Mutating a nanobody against a bacterial cytochrome c domain-containing protein

The target is a cytochrome c domain-containing protein from bacteria: MSGIQWPRVKQILDGAMERWKTEHGRDAKMRGAHEGRISWNTKEDLATSSPYDKVLIDPDKVGNGRSAETNLIRILRGPIGGYRRMPSGGPYLTREEIEEIATWIDAGMPD

Starting nanobody, numbered sequentially along the chain: QVQLVESGGGLVQAGGSLRLSCAASGSIFNIILEGWYRQAPGKQRELVATITSRGLIKYADSVKGRFTISRDNAKNTVYLQMNSLKPEDTAVYYCRHVKLGRNGFETYWGQGTQVTVSS

The two are predicted to dock like this:
């Protein structure tokens, strides 16, 4: 398992939002479709996010090779039950960026 | 370190009620999830009820409408009210806390408390 740490994950997520903002000409957080938002100013913000009353990172899926079952990884890879792939409308994270986040979750979400 | 002490288990007739308590002590900062799991003989430990730090509650389908999880923050205690108990609820019930630490998630378990429901 890689030594991926929180600052890299934050960088990936921040970068995705900057690409989204450039493409759409506005801040994603201003859209009503982001009610019950995912936030990641800190690791704690991401870890406790529950958009639409759904746990984003199920603690039972952390540190045990089950990161792909988390709602975070699932929504980054494609839609879930009527919810659009994140970020809505793209541009999306690359396969490599998503795998880095998945690896970090499988490592226990270290700082 | 987090120490968890469960209490409230015992023997009860079918249709009866029990209230489980889980008192937490030690370094209880950054607890992001609290919950109850159970394990019957010969079966895997299964989720019964969880409550997140943001107040999101989840129940196993088999206990919805009968069990209620709640928290008393002043006492650092989480409860499981178990009503309309059935023999299939017989199990050792474990309290779980998940703490978010610098090295990732830290899971703490209580010692377990036996619940036996006689027909």
């Amino acid at each position: 398992m890689s030594g991926i740490q929180w600052p890299r994950v934050k960088q990936i997520l921040d970068g995705a939002m900057e690409r989204w903002k450039t493409e759409h000409g506005r801040d994603a957080k201003m859209r009503g479709a982001h009610e019950g938002r995912i936030s990641w100013n800190t690791k704690e913000d991401l870890a406790t996010s529950s958009p639409y009353d759904k746990v984003l990172i199920d603690p039972d899926k952390v540190g045990n090779g089950r990161s792909a079952e988390t709602n975070l990884i699932r929504i980054l890879r494609g839609p879930i039950g009527g919810y659009r792939r994140m970020p809505s409308g793209g541009p999306y994270l690359t396969r490599e960026e998503i795998e880095e986040i998945a690896t970090w979750i499988d490592a226990g979400m270290p700082d | 370190q987090v120490q968890l002490v469960e209490s409230g288990g015992g023997l009860v007739q079918a249709g009866g009620s029990l209230r489980l308590s889980c008192a937490a002590s030690g370094s209880i900062f950054n607890i992001i999830l609290e919950g109850w799991y159970r394990q019957a003989p010969g079966k895997q430990r299964e989720l019964v009820a969880t409550i997140t730090s943001r107040g999101l509650i989840k129940y196993a389908d088999s206990v919805k409408g009968r069990f209620t999880i709640s928290r008393d923050n002043a006492k650092n205690t989480v409860y499981l009210q178990m009503n309309s108990l059935k023999p299939e609820d017989t199990a050792v019930y474990y309290c779980r806390h998940v703490k978010l630490g610098r090295n990732g998630f830290e899971t703490y378990w209580g010692q377990g408390t036996q619940v036996t429901v006689s027909s």

All structures and binding effects here are computed predictions, with nothing measured at the bench.

The first step makes Arg102Ser and Asn103Val in the nanobody's CDR3. Arg102 holds target Asp111 through a salt bridge and a backbone hydrogen bond, while Asn103 only grazes target Gly108 and Pro110. Against the starting design, this variant ranks higher for predicted binding and becomes the current lead.

Ser102 gives up the salt bridge but keeps the backbone bond and adds another to target Lys43. Val103 rests against target Gly108 and Pro110, a surface suited to a small nonpolar group. Elsewhere, nanobody Gly104 gains a backbone bond to target Gly108, and Arg54 reaches target Ser39 and Asp45, although a few contacts go, including nanobody Tyr37's bond to target Asp60. A better-seated loop probably explains the gain, with the credit shared.

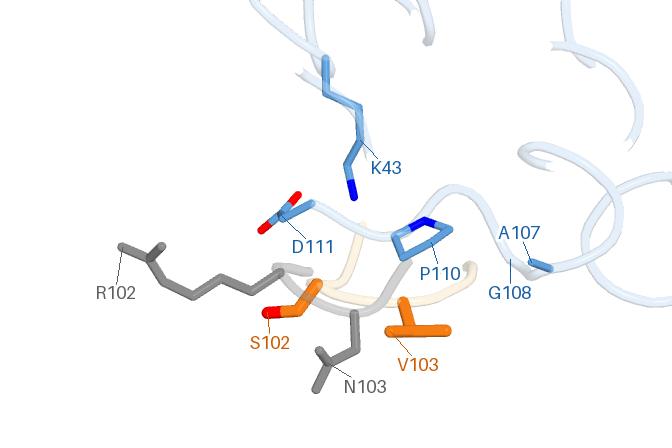
Arg102Ser and Asn103Val near target Lys43, Gly108, Pro110 and Asp111, with old side chains gray, new ones orange and target residues blue. In every panel, a dashed line is a polar contact in that particular model; the text follows the consensus of the predictions, so the two can differ.

Next come Val98Tyr and Phe105Thr, both in CDR3. Val98 lies against target Pro59, and Phe105 covers target Pro59, Val62 and Met109. Here the mutations lower predicted binding, so the lead stands. No reliable pose emerges. Threonine is probably too small and polar for that hydrophobic patch, and tyrosine may crowd it.

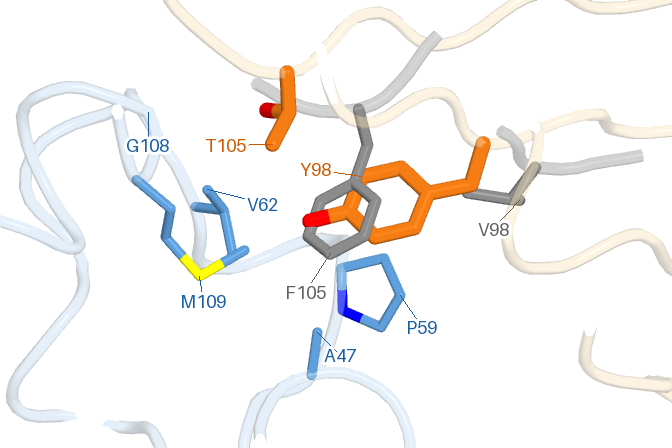
Val98Tyr and Phe105Thr with target Pro59, Val62 and Met109.

In CDR2, the next step tries Arg54Leu and Leu56Lys. Arg54 hydrogen-bonds to target Ser39 and Thr48 and forms a salt bridge with target Asp45, while Leu56 leans on target Asp53. The prediction is a regression from the current lead. Both replacements only skim the target, and new contacts from nanobody Ile32 and Ser53 to target Glu44 do not compensate. Leucine cannot supply arginine's charge or hydrogen bonds, which likely matters on this polar surface.

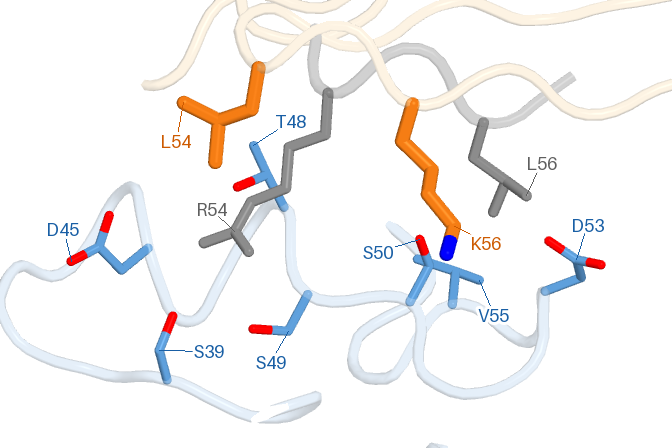
Arg54Leu and Leu56Lys with target Ser39, Asp45, Thr48 and Asp53.

Ser102Asn and Gly104Ser alter CDR3 residues that bind through their backbones, Ser102 to target Lys43 and Asp111, and Gly104 to target Gly108. The computed effect on binding is unfavorable. The model cannot place this variant with confidence. Glycine allows backbone angles that other residues resist, so losing it may bend the loop out of position.

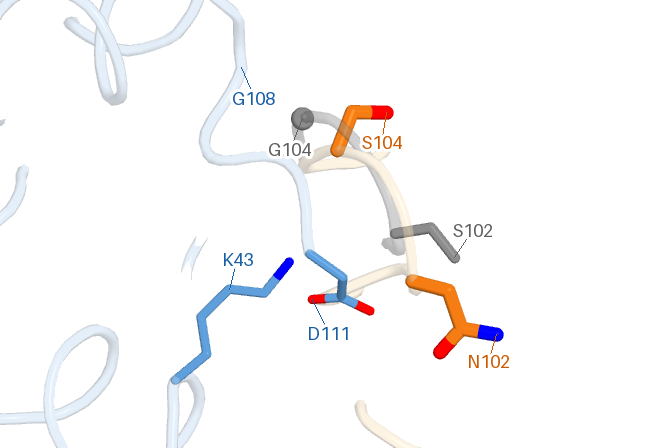
Ser102Asn and Gly104Ser with target Lys43, Gly108 and Asp111.

The following step pairs Leu100Asn with Gly104Lys. Leu100, also in CDR3, sits against target Lys43 and Glu44, and Gly104 bonds to target Gly108. Compared with the current lead, the variant ranks far lower for predicted binding, and its pose is uncertain. Lysine and glutamate have hydrocarbon stems that leucine can cover better than asparagine, though the lost glycine could equally be responsible.

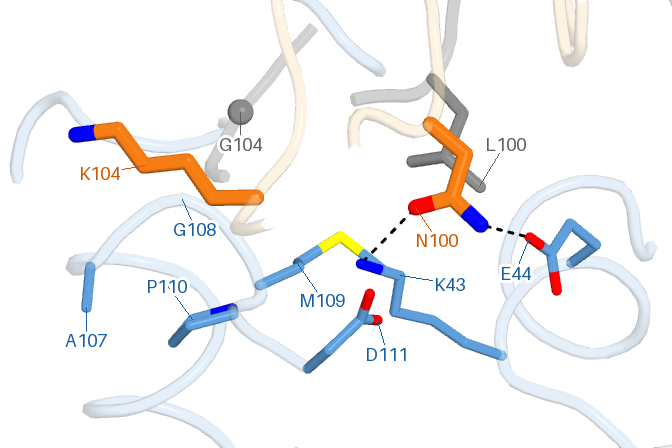
Leu100Asn and Gly104Lys with target Lys43, Glu44 and Gly108.

Arg96Glu and Gly101Ser change the base and middle of CDR3. Arg96 forms a salt bridge with target Asp60, and Gly101's backbone bonds to target Lys43. Together they sharply lower predicted binding, leaving no dependable pose. The charge reversal is the likelier cause, since it would put one acid opposite another.

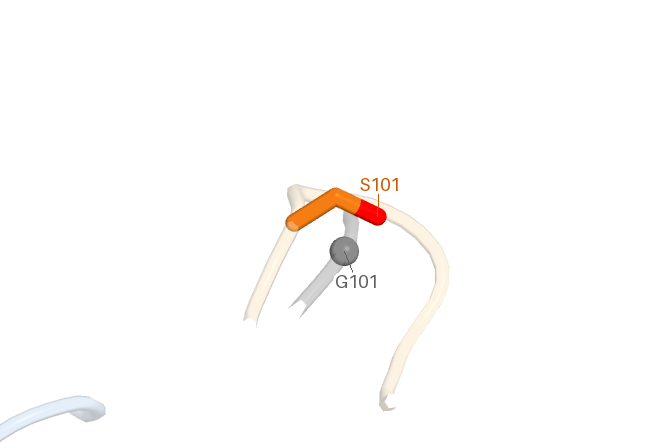
Gly101Ser, with no target residue close enough to be drawn.

Another step introduces Arg96Leu and Gly104Leu, at the nanobody's links to target Asp60 and Gly108 respectively. Modelled binding shows a large regression from the current lead, with the complex unresolved. Leucine at 96 avoids charge repulsion but cannot make the salt bridge, and leucine at 104 may strain the loop.

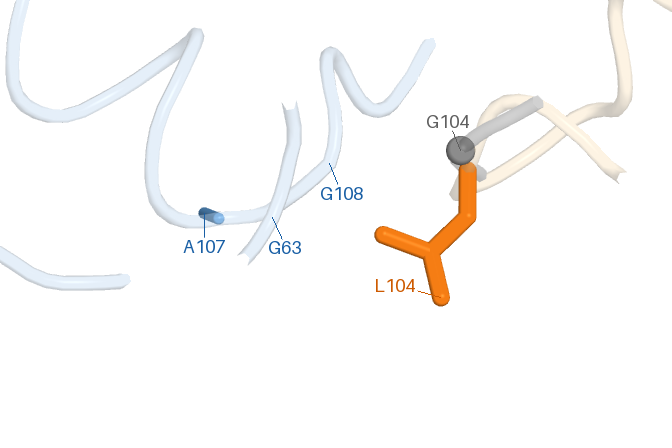
Gly104Leu with target Gly63, Ala107 and Gly108.

Leu56Phe, Arg96Gly and Phe105Leu then arrive together. The old residues meet the target at Asp53, at Asp60, and across Pro59, Val62 and Met109, respectively. The expected effect on binding is unfavorable, and the docking is uncertain. The missing salt bridge and a smaller hydrophobic group at 105 are both plausible causes.

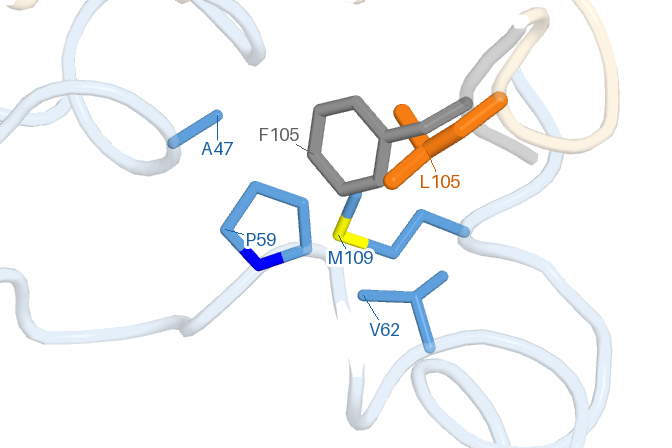
Phe105Leu with target Pro59, Val62 and Met109.

With Ser102Gln and Gly104Arg, longer side chains go where the nanobody's backbone bonds to target Lys43, Asp111 and Gly108. This variant ranks below the current lead for predicted binding and yields no trustworthy pose. An acid, target Asp111, is nearby, but any attraction to arginine seemingly fails to offset disturbing the loop.

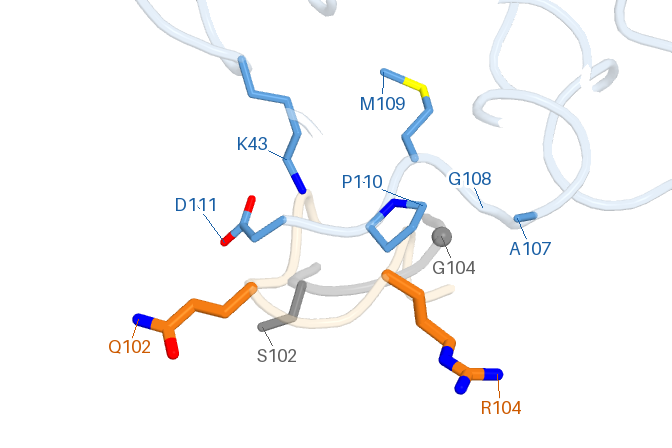
Ser102Gln and Gly104Arg with target Lys43, Gly108 and Asp111.

Next are Ser102Leu and Phe105Ile. Ser102 bridges target Lys43 and Asp111, and Phe105 fills the patch around target Val62. Here predicted binding drops steeply, and the model finds no settled arrangement. Leucine may sit poorly between charged residues, while isoleucine offers less surface than the ring it replaces.

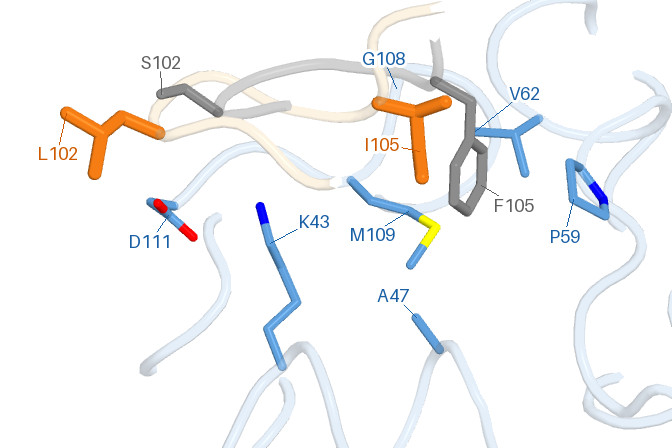
Ser102Leu and Phe105Ile with target Lys43, Asp111, Pro59, Val62 and Met109.

Ser53Tyr and Leu100Phe add aromatic rings. In CDR2, Ser53 lightly brushes target Thr48, while Leu100 lies along target Lys43 and Glu44. The result is a large predicted regression from the current lead. With no firm pose to inspect, crowding at either site is only a guess.

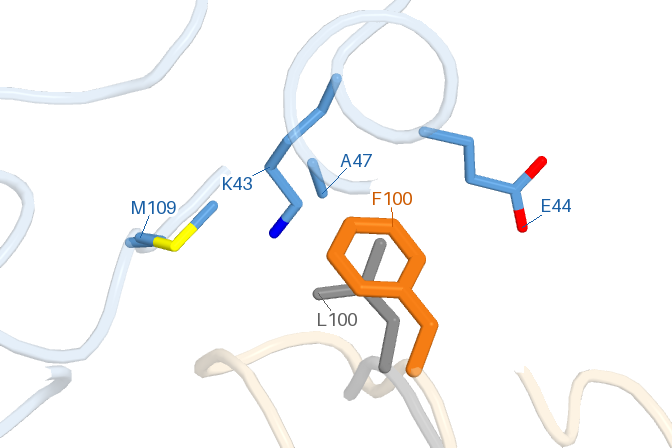
Leu100Phe with target Lys43, Glu44, Ala47 and Met109.

Ser102Gly and Gly104Pro change the flexibility of the stretch bonded to target Lys43, Asp111 and Gly108. The computed effect on binding is strongly unfavorable, and the pose is again unreliable. Proline restricts the backbone and has no amide hydrogen to donate, so it may be incompatible with the pairing to target Gly108.

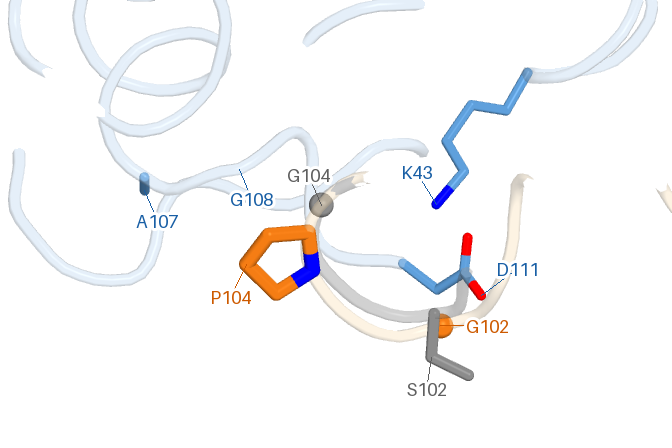
Ser102Gly and Gly104Pro with target Lys43, Gly108 and Asp111.

The next step combines Ile32Val and Gly101His. In CDR1, Ile32 contacts target Thr48, while Gly101 bonds to target Lys43 through its backbone. The variant ranks above the current lead for predicted binding and replaces it. Val32 keeps target Thr48 and also meets Glu44, perhaps because a shorter side chain lets the loop settle closer. His101 preserves the backbone bond, so that position does not require glycine.

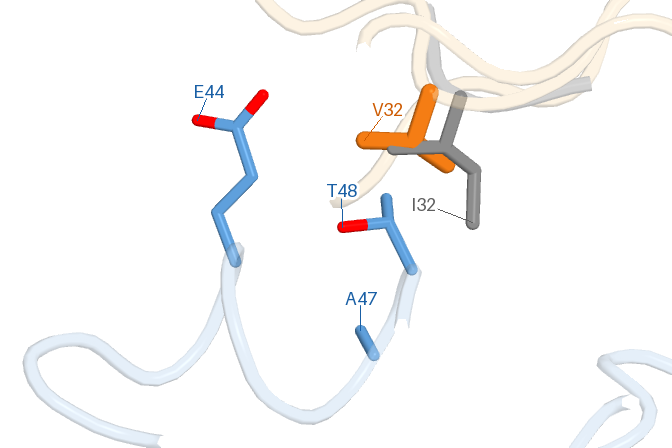
Ile32Val with target Glu44, Ala47 and Thr48.

On this background come Leu56Ile, Leu100Ala and Ser102Ala. Leu56 now touches target Ser50, Leu100 covers target Lys43 and Glu44, and Ser102 bonds to target Lys43 and Asp111. These mutations greatly lower predicted binding, with no clear docking. Trimming Leu100 probably costs packing, although the other two changes may contribute.

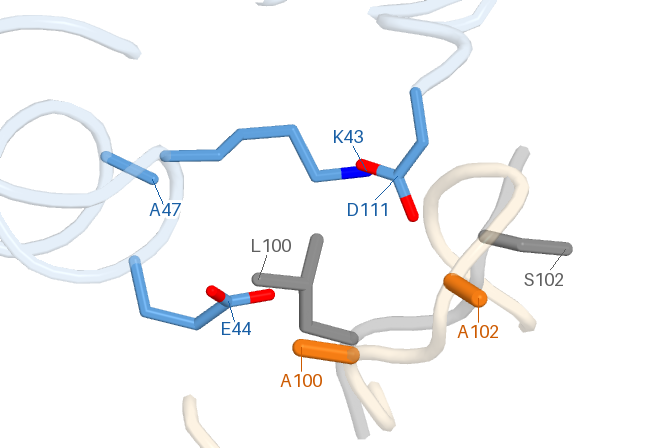
Leu100Ala and Ser102Ala with target Lys43, Glu44 and Asp111.

Arg54Tyr, Ser102Gly and Phe105Val follow. Arg54 binds target Ser39, Asp45 and Thr48, Ser102 links target Lys43 and Asp111, and Phe105 covers the target's hydrophobic patch. Predicted binding falls far behind the current lead, and no convincing complex forms. Weakening polar and hydrophobic anchors together is the likely reason.

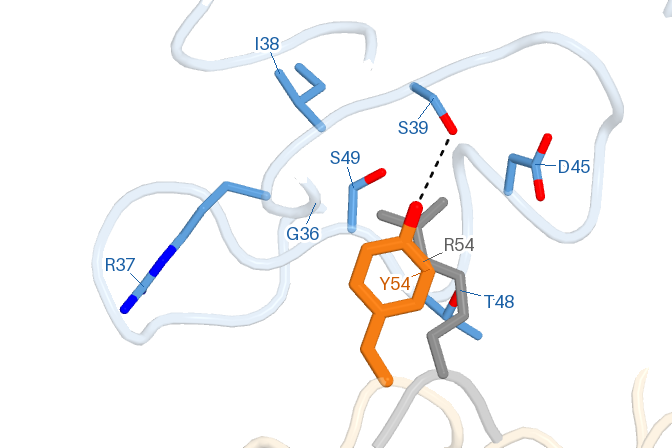
Arg54Tyr with target Ser39, Asp45, Thr48 and Ser49.

Then come Phe29Ser and His101Met. Phe29, in CDR1, has no lasting target contact, and His101 bonds to target Lys43 through its backbone. The computed effect on binding is favorable, and both are carried forward. Ser29 stays clear of the target and Met101 keeps the same bond. Nanobody Arg54 trades its salt bridge with target Asp45 for a bond to the target's Thr48 backbone and contact with Ser49. These shifts do not clearly explain the gain.

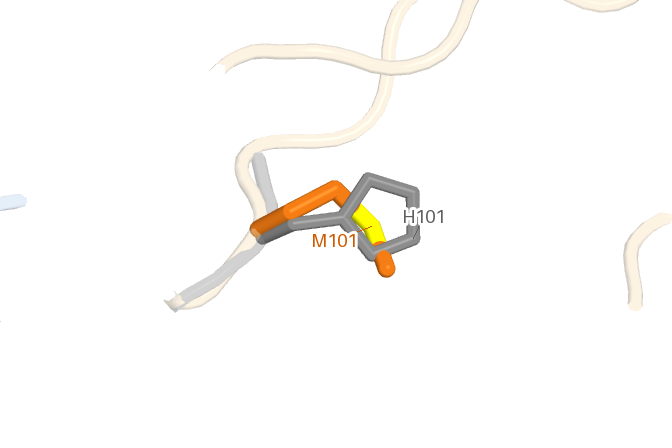
His101Met, with no target residue close enough to be drawn.

Val103Ile and Phe105Ile keep both CDR3 sites hydrophobic. Val103 contacts target Gly108 and Pro110, and Phe105 contacts target Pro59, Val62 and Met109. Set against the current lead, the variant ranks lower for predicted binding. Ile105 reaches the same partners and nanobody Arg54 regains its salt bridge, but Ile103 loses target Gly108, suggesting that shape matters as well as hydrophobicity. The pose survives here, which hints that Ser102Leu contributed to its earlier loss alongside Phe105Ile.

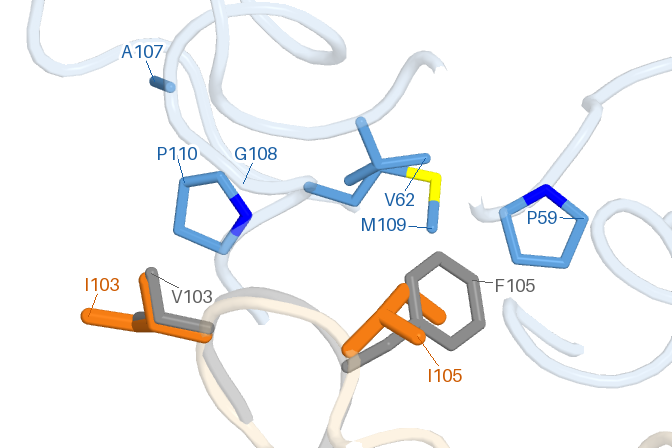
Val103Ile and Phe105Ile with target Pro59, Val62, Gly108, Met109 and Pro110.

Ile28Thr, Asn30Leu and Glu34Lys all sit in CDR1. Asn30 just grazes target Glu44, and the other two make no consistent contact. Here the mutations raise predicted binding and are kept. Leu30 settles against target Glu44 as nanobody Val32 lets go of it, and Arg54 leaves target Ser49. Thr28 and Lys34 make no stable target contact. Leucine's packing may help, as may added positive charge near an acidic surface, but neither is isolated.

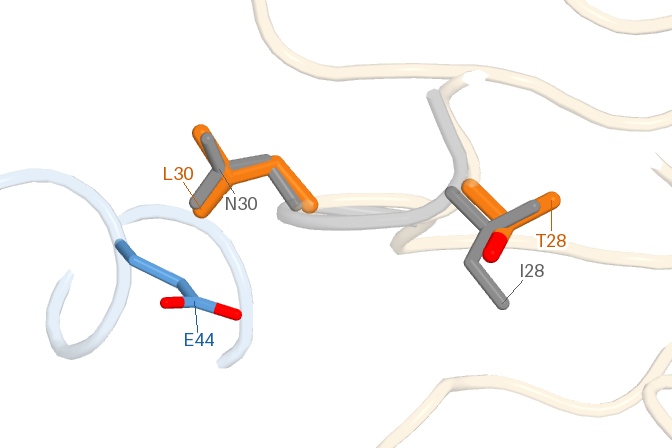
Asn30Leu and Ile28Thr with target Glu44.

That variant is the best overall, with a confidently modelled interface and far better predicted binding than the start. It carries Ile28Thr, Phe29Ser, Asn30Leu, Ile32Val, Glu34Lys, Gly101Met, Arg102Ser and Asn103Val: QVQLVESGGGLVQAGGSLRLSCAASGSTSLIVLKGWYRQAPGKQRELVATITSRGLIKYADSVKGRFTISRDNAKNTVYLQMNSLKPEDTAVYYCRHVKLMSVGFETYWGQGTQVTVSS

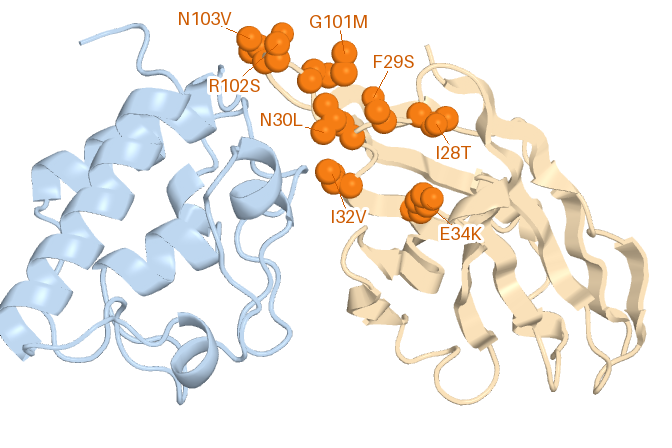
The final complex, target pale blue and nanobody pale orange, with side chains that differ from the start as orange spheres.

For this target, the predictions favor a CDR3 whose backbone bonds to target Lys43, Gly108 and Asp111, with serine at nanobody position 102 and glycine at 104. Position 101 is more permissive, accepting histidine or methionine. Nonpolar side chains support the loop: Phe105 on target Pro59, Val62 and Met109, Val98 on target Pro59, Val103 on target Gly108 and Pro110, and Leu100 along target Lys43 and Glu44.

They also favor two nanobody arginines, Arg96 opposite target Asp60 and Arg54 hydrogen-bonding to target Ser39, Thr48 and the Asp45 backbone. Aliphatic residues at nanobody positions 30, 32 and 56 cover target Glu44, Thr48 and Asp53. The changes to avoid are replacing either arginine, Gly104 or Leu100, swapping out Ser102, and shrinking Phe105. Since every step combines mutations, these preferences are inferred from recurring patterns, and none is tested alone.